# A minibinder for an AhpD family protein, variant by variant

The target is an alkylhydroperoxidase AhpD family core domain-containing protein from Chryseobacterium arachidis.

Target sequence: MSARFNWTTLHPAAYKAGIGIEMALQNSFLDPIQKELIKIRSSQINGCAFCLDMHTKDALKHGETPQRIFILNAWRDAKEFFTEEEQVILMITEEITLINQKGLTEETYEKAKKLFDETQISQIIMAAVAINMWNRIAKASHMEIGK

The binding site is mostly helical, mixing aromatic, methionine and charged side chains, and includes loops near both ends of the chain. The binder is a helical protein of 69 residues.

Starting binder: DEEEIEEAREFKKIYKEAFKDVTGDEDSEISDDELLDFSDNNTFLVGMWINQHGLDLTVDEFLELLKEL

Here is the predicted structure of the unmutated complex.
């Protein structure tokens, strides 16, 4: 029904810091489609409906297709729909989101180094960490779809 | 609506402060056009504000309100 609590009201300084991270991501090498892939994939894994609703809408606005969104959670079986760069971005996103399993594995990191420099890899990680923060806030506070 | 206007002004203020924090320059200021562009490209932040402040507005309606301020 309503949110469990209003996080942005209780913690405006933390909300401001989160905006700052998103401002840094706006200046990263990641384009809007790449950023939304990270955000949607993490939100699928974490089961955050609020984040999925908002980010799928943003992705479509930036030119993403519904078909790619529909199959994203099974991307390993549909690799022809995603570029080599997108596949590595998704691998990093999944391993950062599921941090308690193996973390960012050496296999994934070595693949990333073939496509991205150190700054770019750190920006992919930063985007994955940021959406995980938002997912956890939204889920813990019971943010609802509809706005 | 007076409440909606107040929340939109506070939203704008927080974003301007965040910009100063990121640049490290208290004299820097994100322009209204840049703030609107950033907000339009990160609508989940707008949606979170609307949701958490109990505003009866869509994201697009809130963005239009920001343009008027």
């Amino acid at each position: 029904m309503s949110a469990r609590f209003n996080w942005t009201t209780l913690h405006p300084a933390a909300y401001k810091a989160g905006i700052g991270i998103e401002m840094a991501l706006q200046n990263s090498f990641l384009d809007p489609i790449q950023k939304e892939l990270i955000k949607i994939r993490s939100s699928q894994i974490n089961g955050c409906a609020f984040c999925l609703d908002m980010h799928t809408k943003d992705a479509l606005k930036h030119g993403e297709t519904p078909q790619r969104i529909f199959i994203l959670n099974a991307w390993r079986d549909a690799k022809e729909f995603f570029t080599e760069e997108e596949q590595v971005i998704l691998m990093i996103t999944e391993e950062i989101t599921l941090i308690n399993q193996k973390g960012l594995t050496e296999e994934t990191y070595e693949k990333a180094k073939k496509l991205f420099d150190e700054t770019q890899i750190s920006q992919i990680i930063m985007a994955a960490v940021a959406i995980n923060m938002w997912n956890r806030i939204a889920k813990a506070s019971h943010m609802e779809i509809g706005k | 609506d007076e409440e909606e206007i107040e929340e939109a002004r506070e939203f704008k203020k927080i974003y301007k402060e965040a910009f100063k924090d990121v640049t490290g320059d208290e004299d820097s200021e994100i322009s209204d056009d840049e703030l609107l562009d950033f907000s339009d490209n990160n609508t989940f932040l707008v949606g979170m504000w609307i949701n958490q402040h109990g505003l009866d507005l869509t994201v697009d309606e809130f963005l239009e309100l920001l343009k008027e301020l």

All structures and binding effects here are computed, and none has been tested experimentally. Mutations always refer to the binder, and each variant is compared with the parent sequence, the best design up to that point.

## 1. L45V+M48L

Both positions lie in the binder's third helix. Leu45 contacts target Tyr15, Glu22 and Trp134, while Met48 reaches target Thr8, Tyr15, Phe50, Trp134 and Met143. The pair is predicted to be deleterious. Val45 trades target Glu22 for Ile19, and Leu48 trades Phe50 for Trp7. Shorter, branched side chains may fit this largely aromatic patch less well.

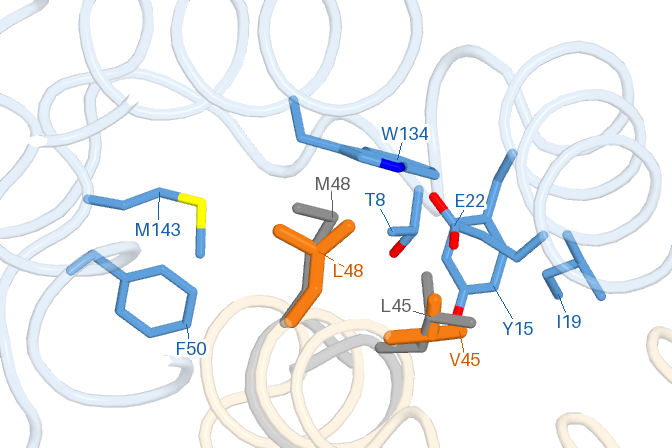
M48L and L45V near target Tyr15, Phe50 and Trp134, with old side chains gray, new ones orange and target residues blue. Dashes in these pictures mark polar contacts in a single prediction; some don't hold up in repeat predictions, and the text doesn't count them.

## 2. A18I+Q52N

Ala18, in the first helix, rests against target Ile19 and Met23. Gln52, in the third, meets target Asn6, Trp7, Thr8 and Met143. A strongly deleterious effect is predicted. Asn52 no longer reaches target Met143, and Ile18 adds target Lys16 while neighboring binder residues lose contacts. Crowding at position 18 is one possible cause.

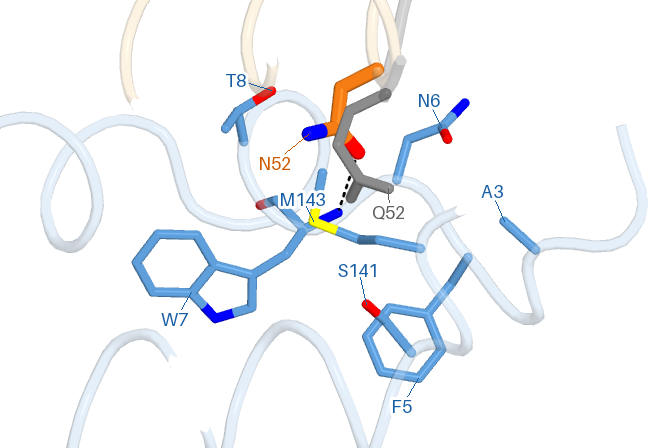
Q52N beside target Asn6, Trp7, Thr8 and Met143.

## 3. D40E+Q52M

Asp40, in the second helix, forms a salt bridge with target Lys61, and Gln52 hydrogen-bonds to the backbone of target Trp7. This variant is predicted to be beneficial and becomes the parent sequence. Glu40 gives up the salt bridge, while Met52 lies against target Asn6, Trp7 and Met143. Its flexible, nonpolar chain may suit these neighbors, though the two mutations are not separated.

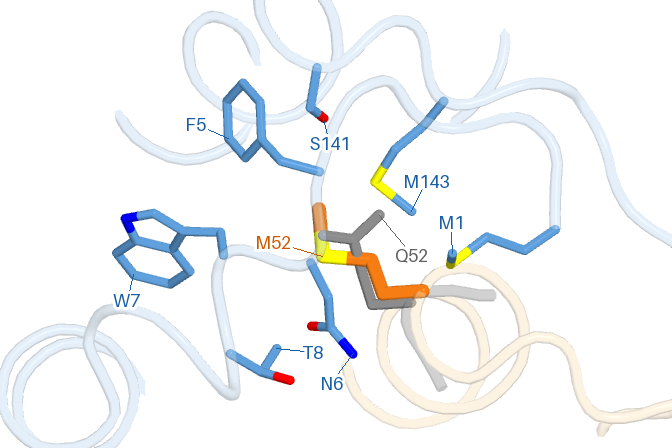
Q52M among target Asn6, Trp7 and Met143.

## 4. Y15V+V22Y+D33E

In the first helix, binder Tyr15 contacts target Ile19 and Met23, and Val22 contacts target Gly20 and Met23. Asp33 has no stable partner. The combination is predicted to be beneficial, and all three mutations carry forward. Tyr22 covers target Met23 and Ala24 and hydrogen-bonds to Asn27, plausibly extending the interface. Val15 only grazes the target, and Glu33 stays unengaged.

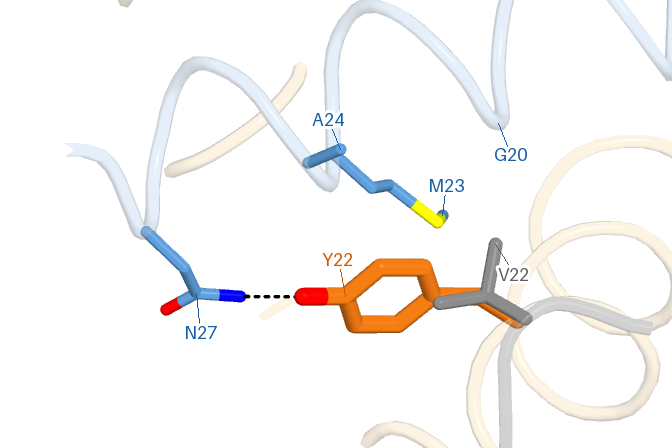
V22Y with target Met23, Ala24 and Asn27.

## 5. F44V+L57V

Phe44, in the third helix, sits among target Glu22, Met54, His55 and Trp134, while the loop residue Leu57 brushes target Lys147. The prediction is deleterious. Val44 picks up target Phe50 but loses Glu22 and Trp134, and Val57 makes no lasting contact. Valine is probably too small to replace the ring.

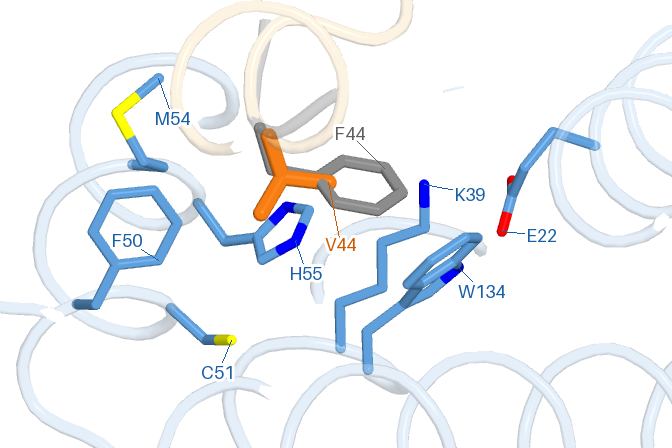
F44V near target Phe50, Met54, His55 and Trp134.

## 6. F44M+M52S

Phe44 leans on target Trp134 and its neighbors, and Met52 on target Ala3, Asn6, Trp7 and Met143. Together the mutations are predicted to be neutral, so the parent sequence stays. Met44 retains target Met54, His55 and Trp134, and Ser52 hydrogen-bonds to target Thr8. Methionine may be long enough to stand in for the ring, and the new bond may offset lost packing.

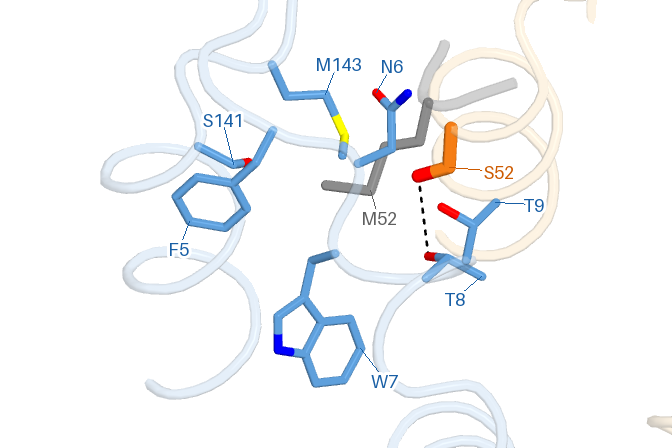
M52S beside target Asn6, Trp7 and Thr8.

## 7. V46A+N51V

In the third helix, Val46 has no consistent target contact, while Asn51 touches target Met143 and hydrogen-bonds to the Glu144 backbone. This pair is predicted to be beneficial and joins the parent sequence. Val51 exchanges the hydrogen bond for contacts with target Ser2 and Phe50, keeping Met143, which suggests a preference for nonpolar packing. Ala46 only skims target Tyr15.

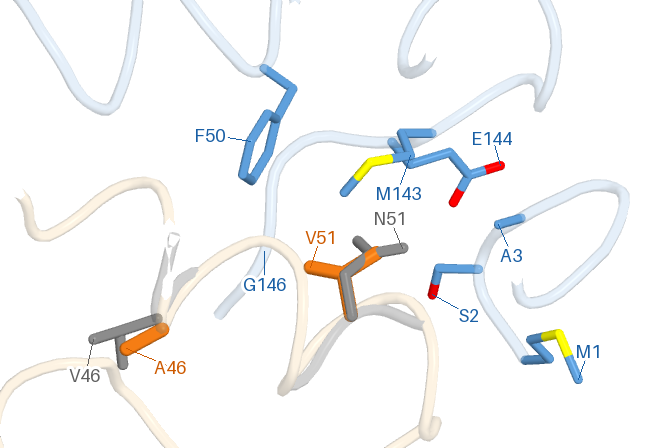
N51V and V46A, with target Ser2, Phe50 and Met143.

## 8. V15L+A18F+V51Q

Val15 lightly touches target Ile19 and Met23, Ala18 lies against both, and Val51 meets target Ser2, Phe50 and Met143. The variant is predicted to be strongly deleterious. Leu15 contacts target Ile19, and Phe18 spreads onto target Lys16 and Gly20 as binder Asp21 loses its salt bridge. Gln51 bonds to the target Glu144 backbone but abandons Ser2 and Phe50. Both crowding and lost packing could contribute.

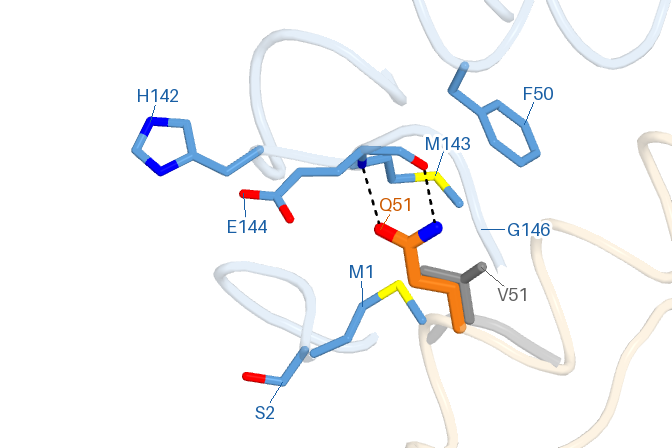
V51Q near target Phe50, Met143 and Glu144.

## 9. F19R+F44L+M48A

Phe19 contacts target Met23, while Phe44 and Met48 both adjoin target Trp134. These mutations are predicted to be strongly deleterious. Arg19 and Ala48 scarcely reach the target, and Leu44 loses target Glu22 and His55. Much of the nonpolar core of the interface appears to be stripped away.

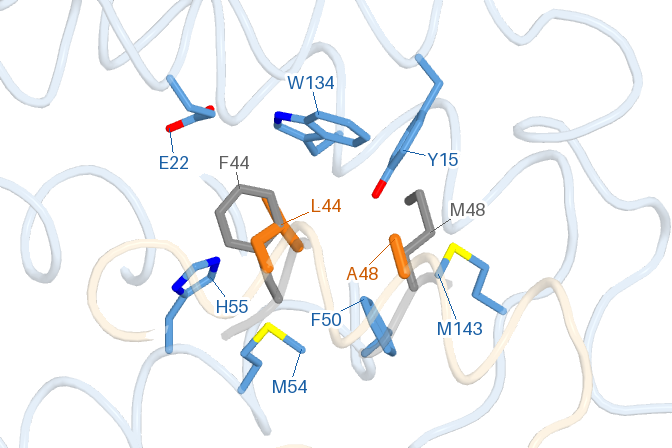
F44L and M48A with target Phe50, Met54 and Trp134.

## 10. D21N+D37Q

Asp21 forms a salt bridge with target Lys16, and Asp37 brushes target Gln26. The predicted effect is neutral, and neither mutation is kept. Both amides make little or no contact, but binder Glu17 now pairs with target Lys16, perhaps compensating.

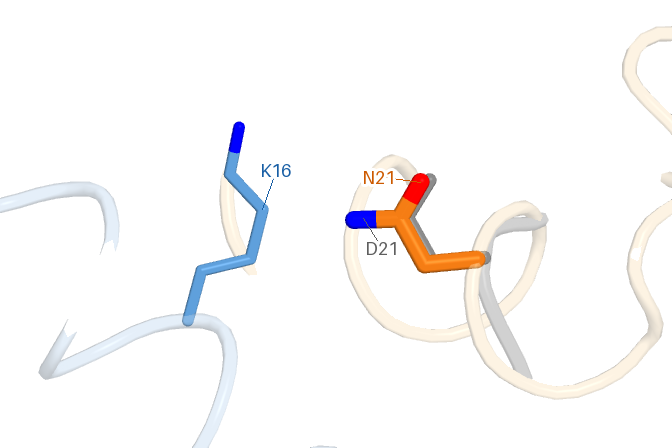
D21N beside target Lys16.

## 11. E17A+M48L+T58A

Glu17 grazes target Lys16, binder Thr58 touches target Lys147, and Met48 spans target Trp7, Thr8, Tyr15, Phe50, Trp134 and Met143. The outcome is predicted to be strongly deleterious. Neither alanine holds a contact, and Leu48 keeps only target Tyr15 in a shifted pose. Again, leucine seems a poor substitute for the unbranched methionine.

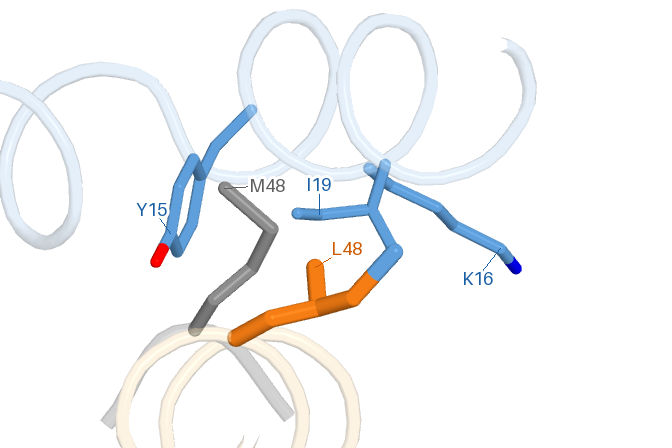
M48L with target Tyr15, Lys16 and Ile19, the old binder superimposed on the new pose.

## 12. A18Q+L57W

Ala18 faces target Ile19 and Met23, and Leu57 is marginally in contact with target Lys147. The modeled effect is strongly deleterious. Trp57 remains marginal, while Gln18 adds target Lys16 and Gly20 and binder Ile14 loses target Tyr15. Every enlargement of Ala18 so far accompanies a large setback, suggesting that the helices need to approach closely here.

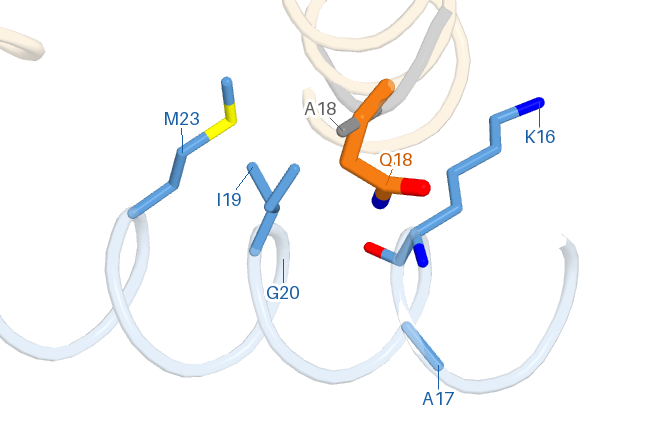
A18Q against target Lys16, Ile19, Gly20 and Met23.

## 13. F19M+A46L

Phe19 rests on target Met23, and Ala46 skims target Tyr15. This pair is predicted to be deleterious. Met19 preserves its contact and Leu46 makes none, so the direct contacts explain little. Elsewhere, binder Asp21 and Asn41 lose their bonds to target Lys16 and His62.

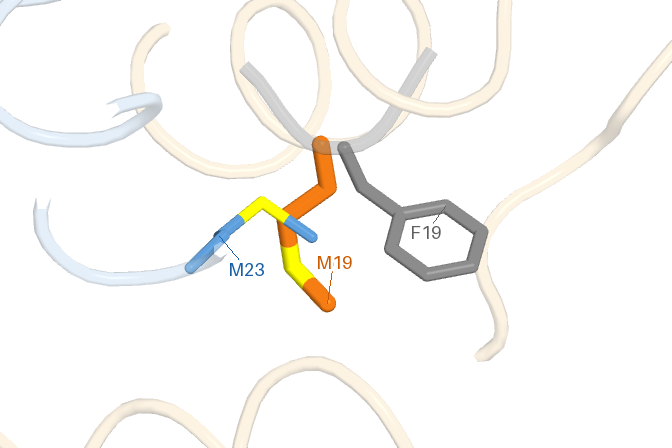
F19M beside target Met23.

## 14. G47Y+D56W

Gly47, in the third helix, lies near target Phe50, Met54 and Met143, and the loop residue Asp56 pairs with target Lys147. A deleterious effect is predicted. Tyr47 gains packing and hydrogen bonds to target Asp53 and Gly146, but Trp56 cannot form the salt bridge. Binder Asn41 and Thr43 also lose hydrogen bonds, so the added bulk may displace the helix.

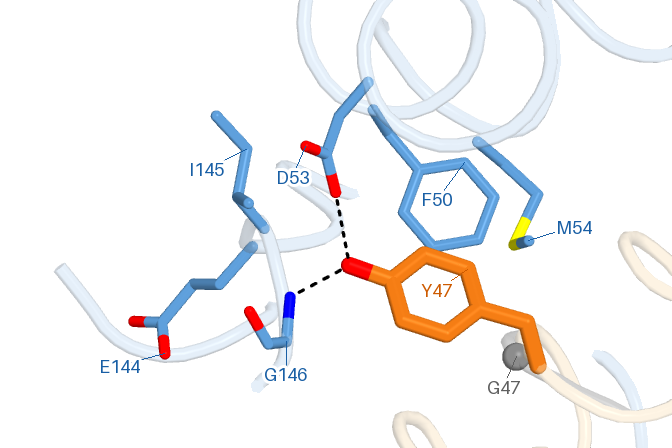
G47Y among target Phe50, Asp53, Met54 and Gly146.

## 15. D21E+V51K+M52L

Asp21 pairs with target Lys16, while Val51 and Met52 flank target Met143. The three together are predicted to be deleterious. Glu21 keeps the salt bridge, but Lys51 loses target Ser2 and Phe50, and Leu52 loses target Trp7. Lysine's charge may also disturb target Lys147, which separates from binder Asp56.

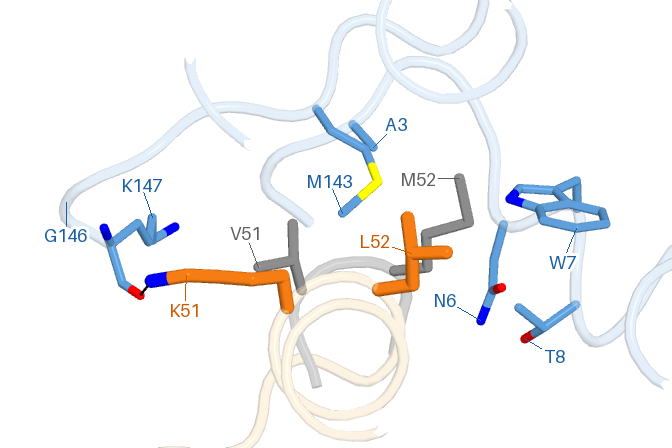
M52L and V51K near target Trp7, Met143 and Lys147.

## 16. F11I+E40W

Phe11, in the first helix, only brushes target Tyr15, as Glu40 does target Asp58. Nevertheless, the variant is predicted to be strongly deleterious. Ile11 has no regular contact, and Trp40 lies against target Lys61. Binder Ile14, Thr43 and Val51 each lose an interaction, hinting at a wider shift that these local changes do not explain.

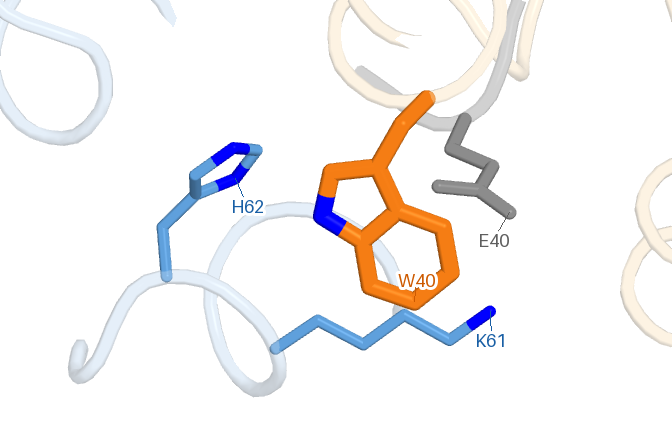
E40W beside target Lys61 and His62.

## 17. Y22F+L45D

Tyr22 hydrogen-bonds to target Asn27, and Leu45 contacts target Tyr15, Ile19, Glu22 and Trp134. The change is predicted to be deleterious. Phe22 keeps its packing but lacks the bonding hydroxyl, while Asp45 loses target Glu22 and Trp134. A carboxylate probably suits this nonpolar patch poorly, especially beside a glutamate.

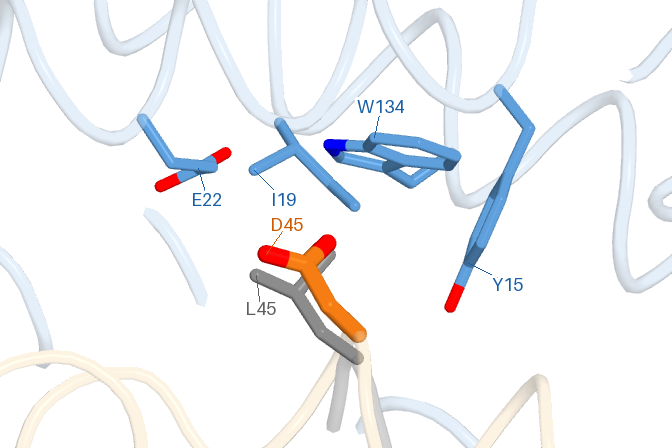
L45D with target Tyr15, Ile19, Glu22 and Trp134.

## 18. V15F+F44H+M48I

Val15 grazes target Ile19 and Met23, while Phe44 and Met48 cover the patch around target Trp134. The prediction for this variant is deleterious. Phe15 makes fuller contact, and His44 hydrogen-bonds to target Glu22 but loses Met54. Ile48 loses target Trp7, Thr8 and Tyr15. The gains apparently fail to repay the lost central packing.

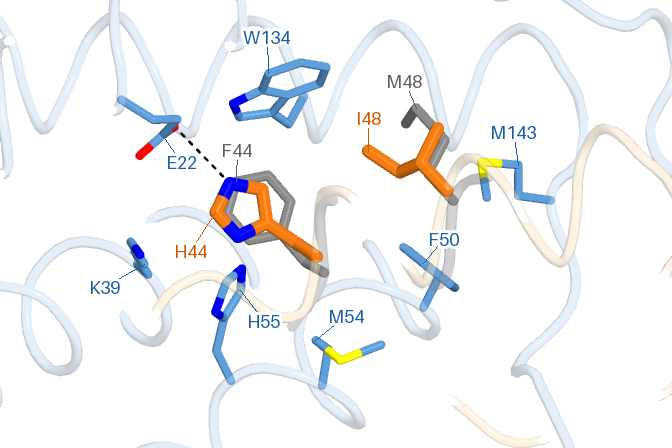
M48I and F44H near target Glu22, Phe50, His55 and Trp134.

## 19. L45V+D56E+E61D

Leu45 reaches target Glu22 and Trp134, Asp56 pairs with target Lys147, and Glu61, in the fourth helix, brushes the same lysine. These mutations are predicted to be strongly deleterious. Val45 loses both of those partners, Glu56 loses the salt bridge, and Asp61 disengages. Side-chain length seems to matter even when chemistry is conserved.

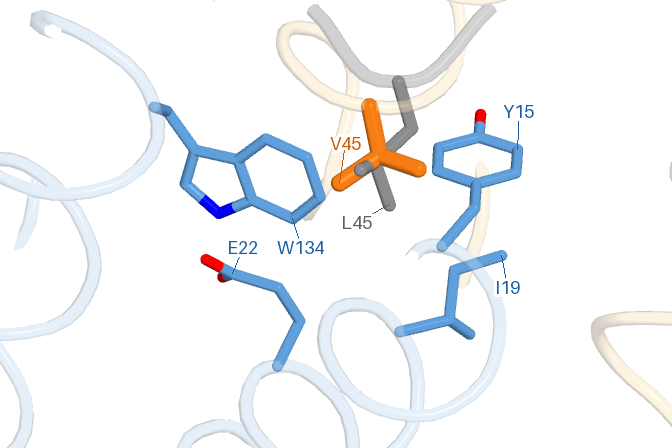
L45V with target Tyr15, Ile19, Glu22 and Trp134.

## What this target wants from a binder

The best design is variant 7, which carries Y15V+V22Y+D33E+D40E+V46A+N51V+Q52M. It is predicted to be a large improvement on the start, with a confidently modeled interface.

Final binder: DEEEIEEAREFKKIVKEAFKDYTGDEDSEISDEELLDFSENNTFLAGMWIVMHGLDLTVDEFLELLKEL

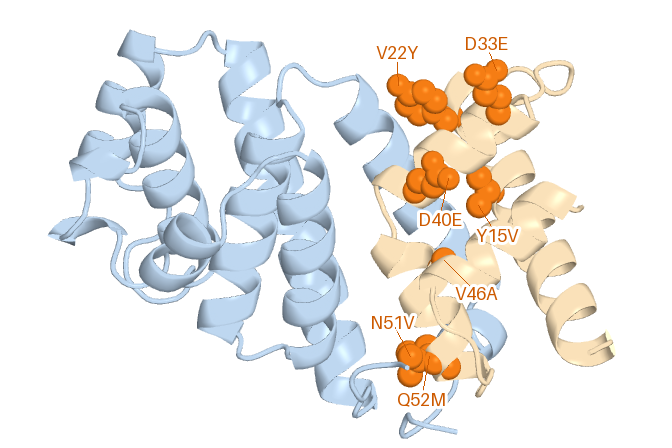
The final complex, with the target pale blue, the binder pale orange and side chains that differ from the start as orange spheres.

Because mutations come in groups, the preferences at single positions are inferences. The predictions favor a nonpolar third helix in which Phe44, Leu45 and Met48 surround target Trp134. Position 48 does best with methionine's flexible reach, position 45 with leucine, and position 44 with phenylalanine or possibly methionine. Nearby, Val51 suits target Phe50 and Met143, and Met52 suits target Trp7, although serine there may be tolerated.

On the binder's first helix, the predictions favor a small Ala18 against target Ile19 and Met23, aromatic Phe19 on Met23, and Tyr22 reaching target Asn27. Around the edge, the favored design keeps binder Asn41, Thr43 and Asp56 bonded to target His62, Asp58 and Lys147, respectively.

The predictions argue against bulk at binder positions 18 and 47, shorter or branched replacements for Met48, charge at 45, and long polar side chains at 51. Extra contacts seem to offer little when they unsettle the rest of the interface.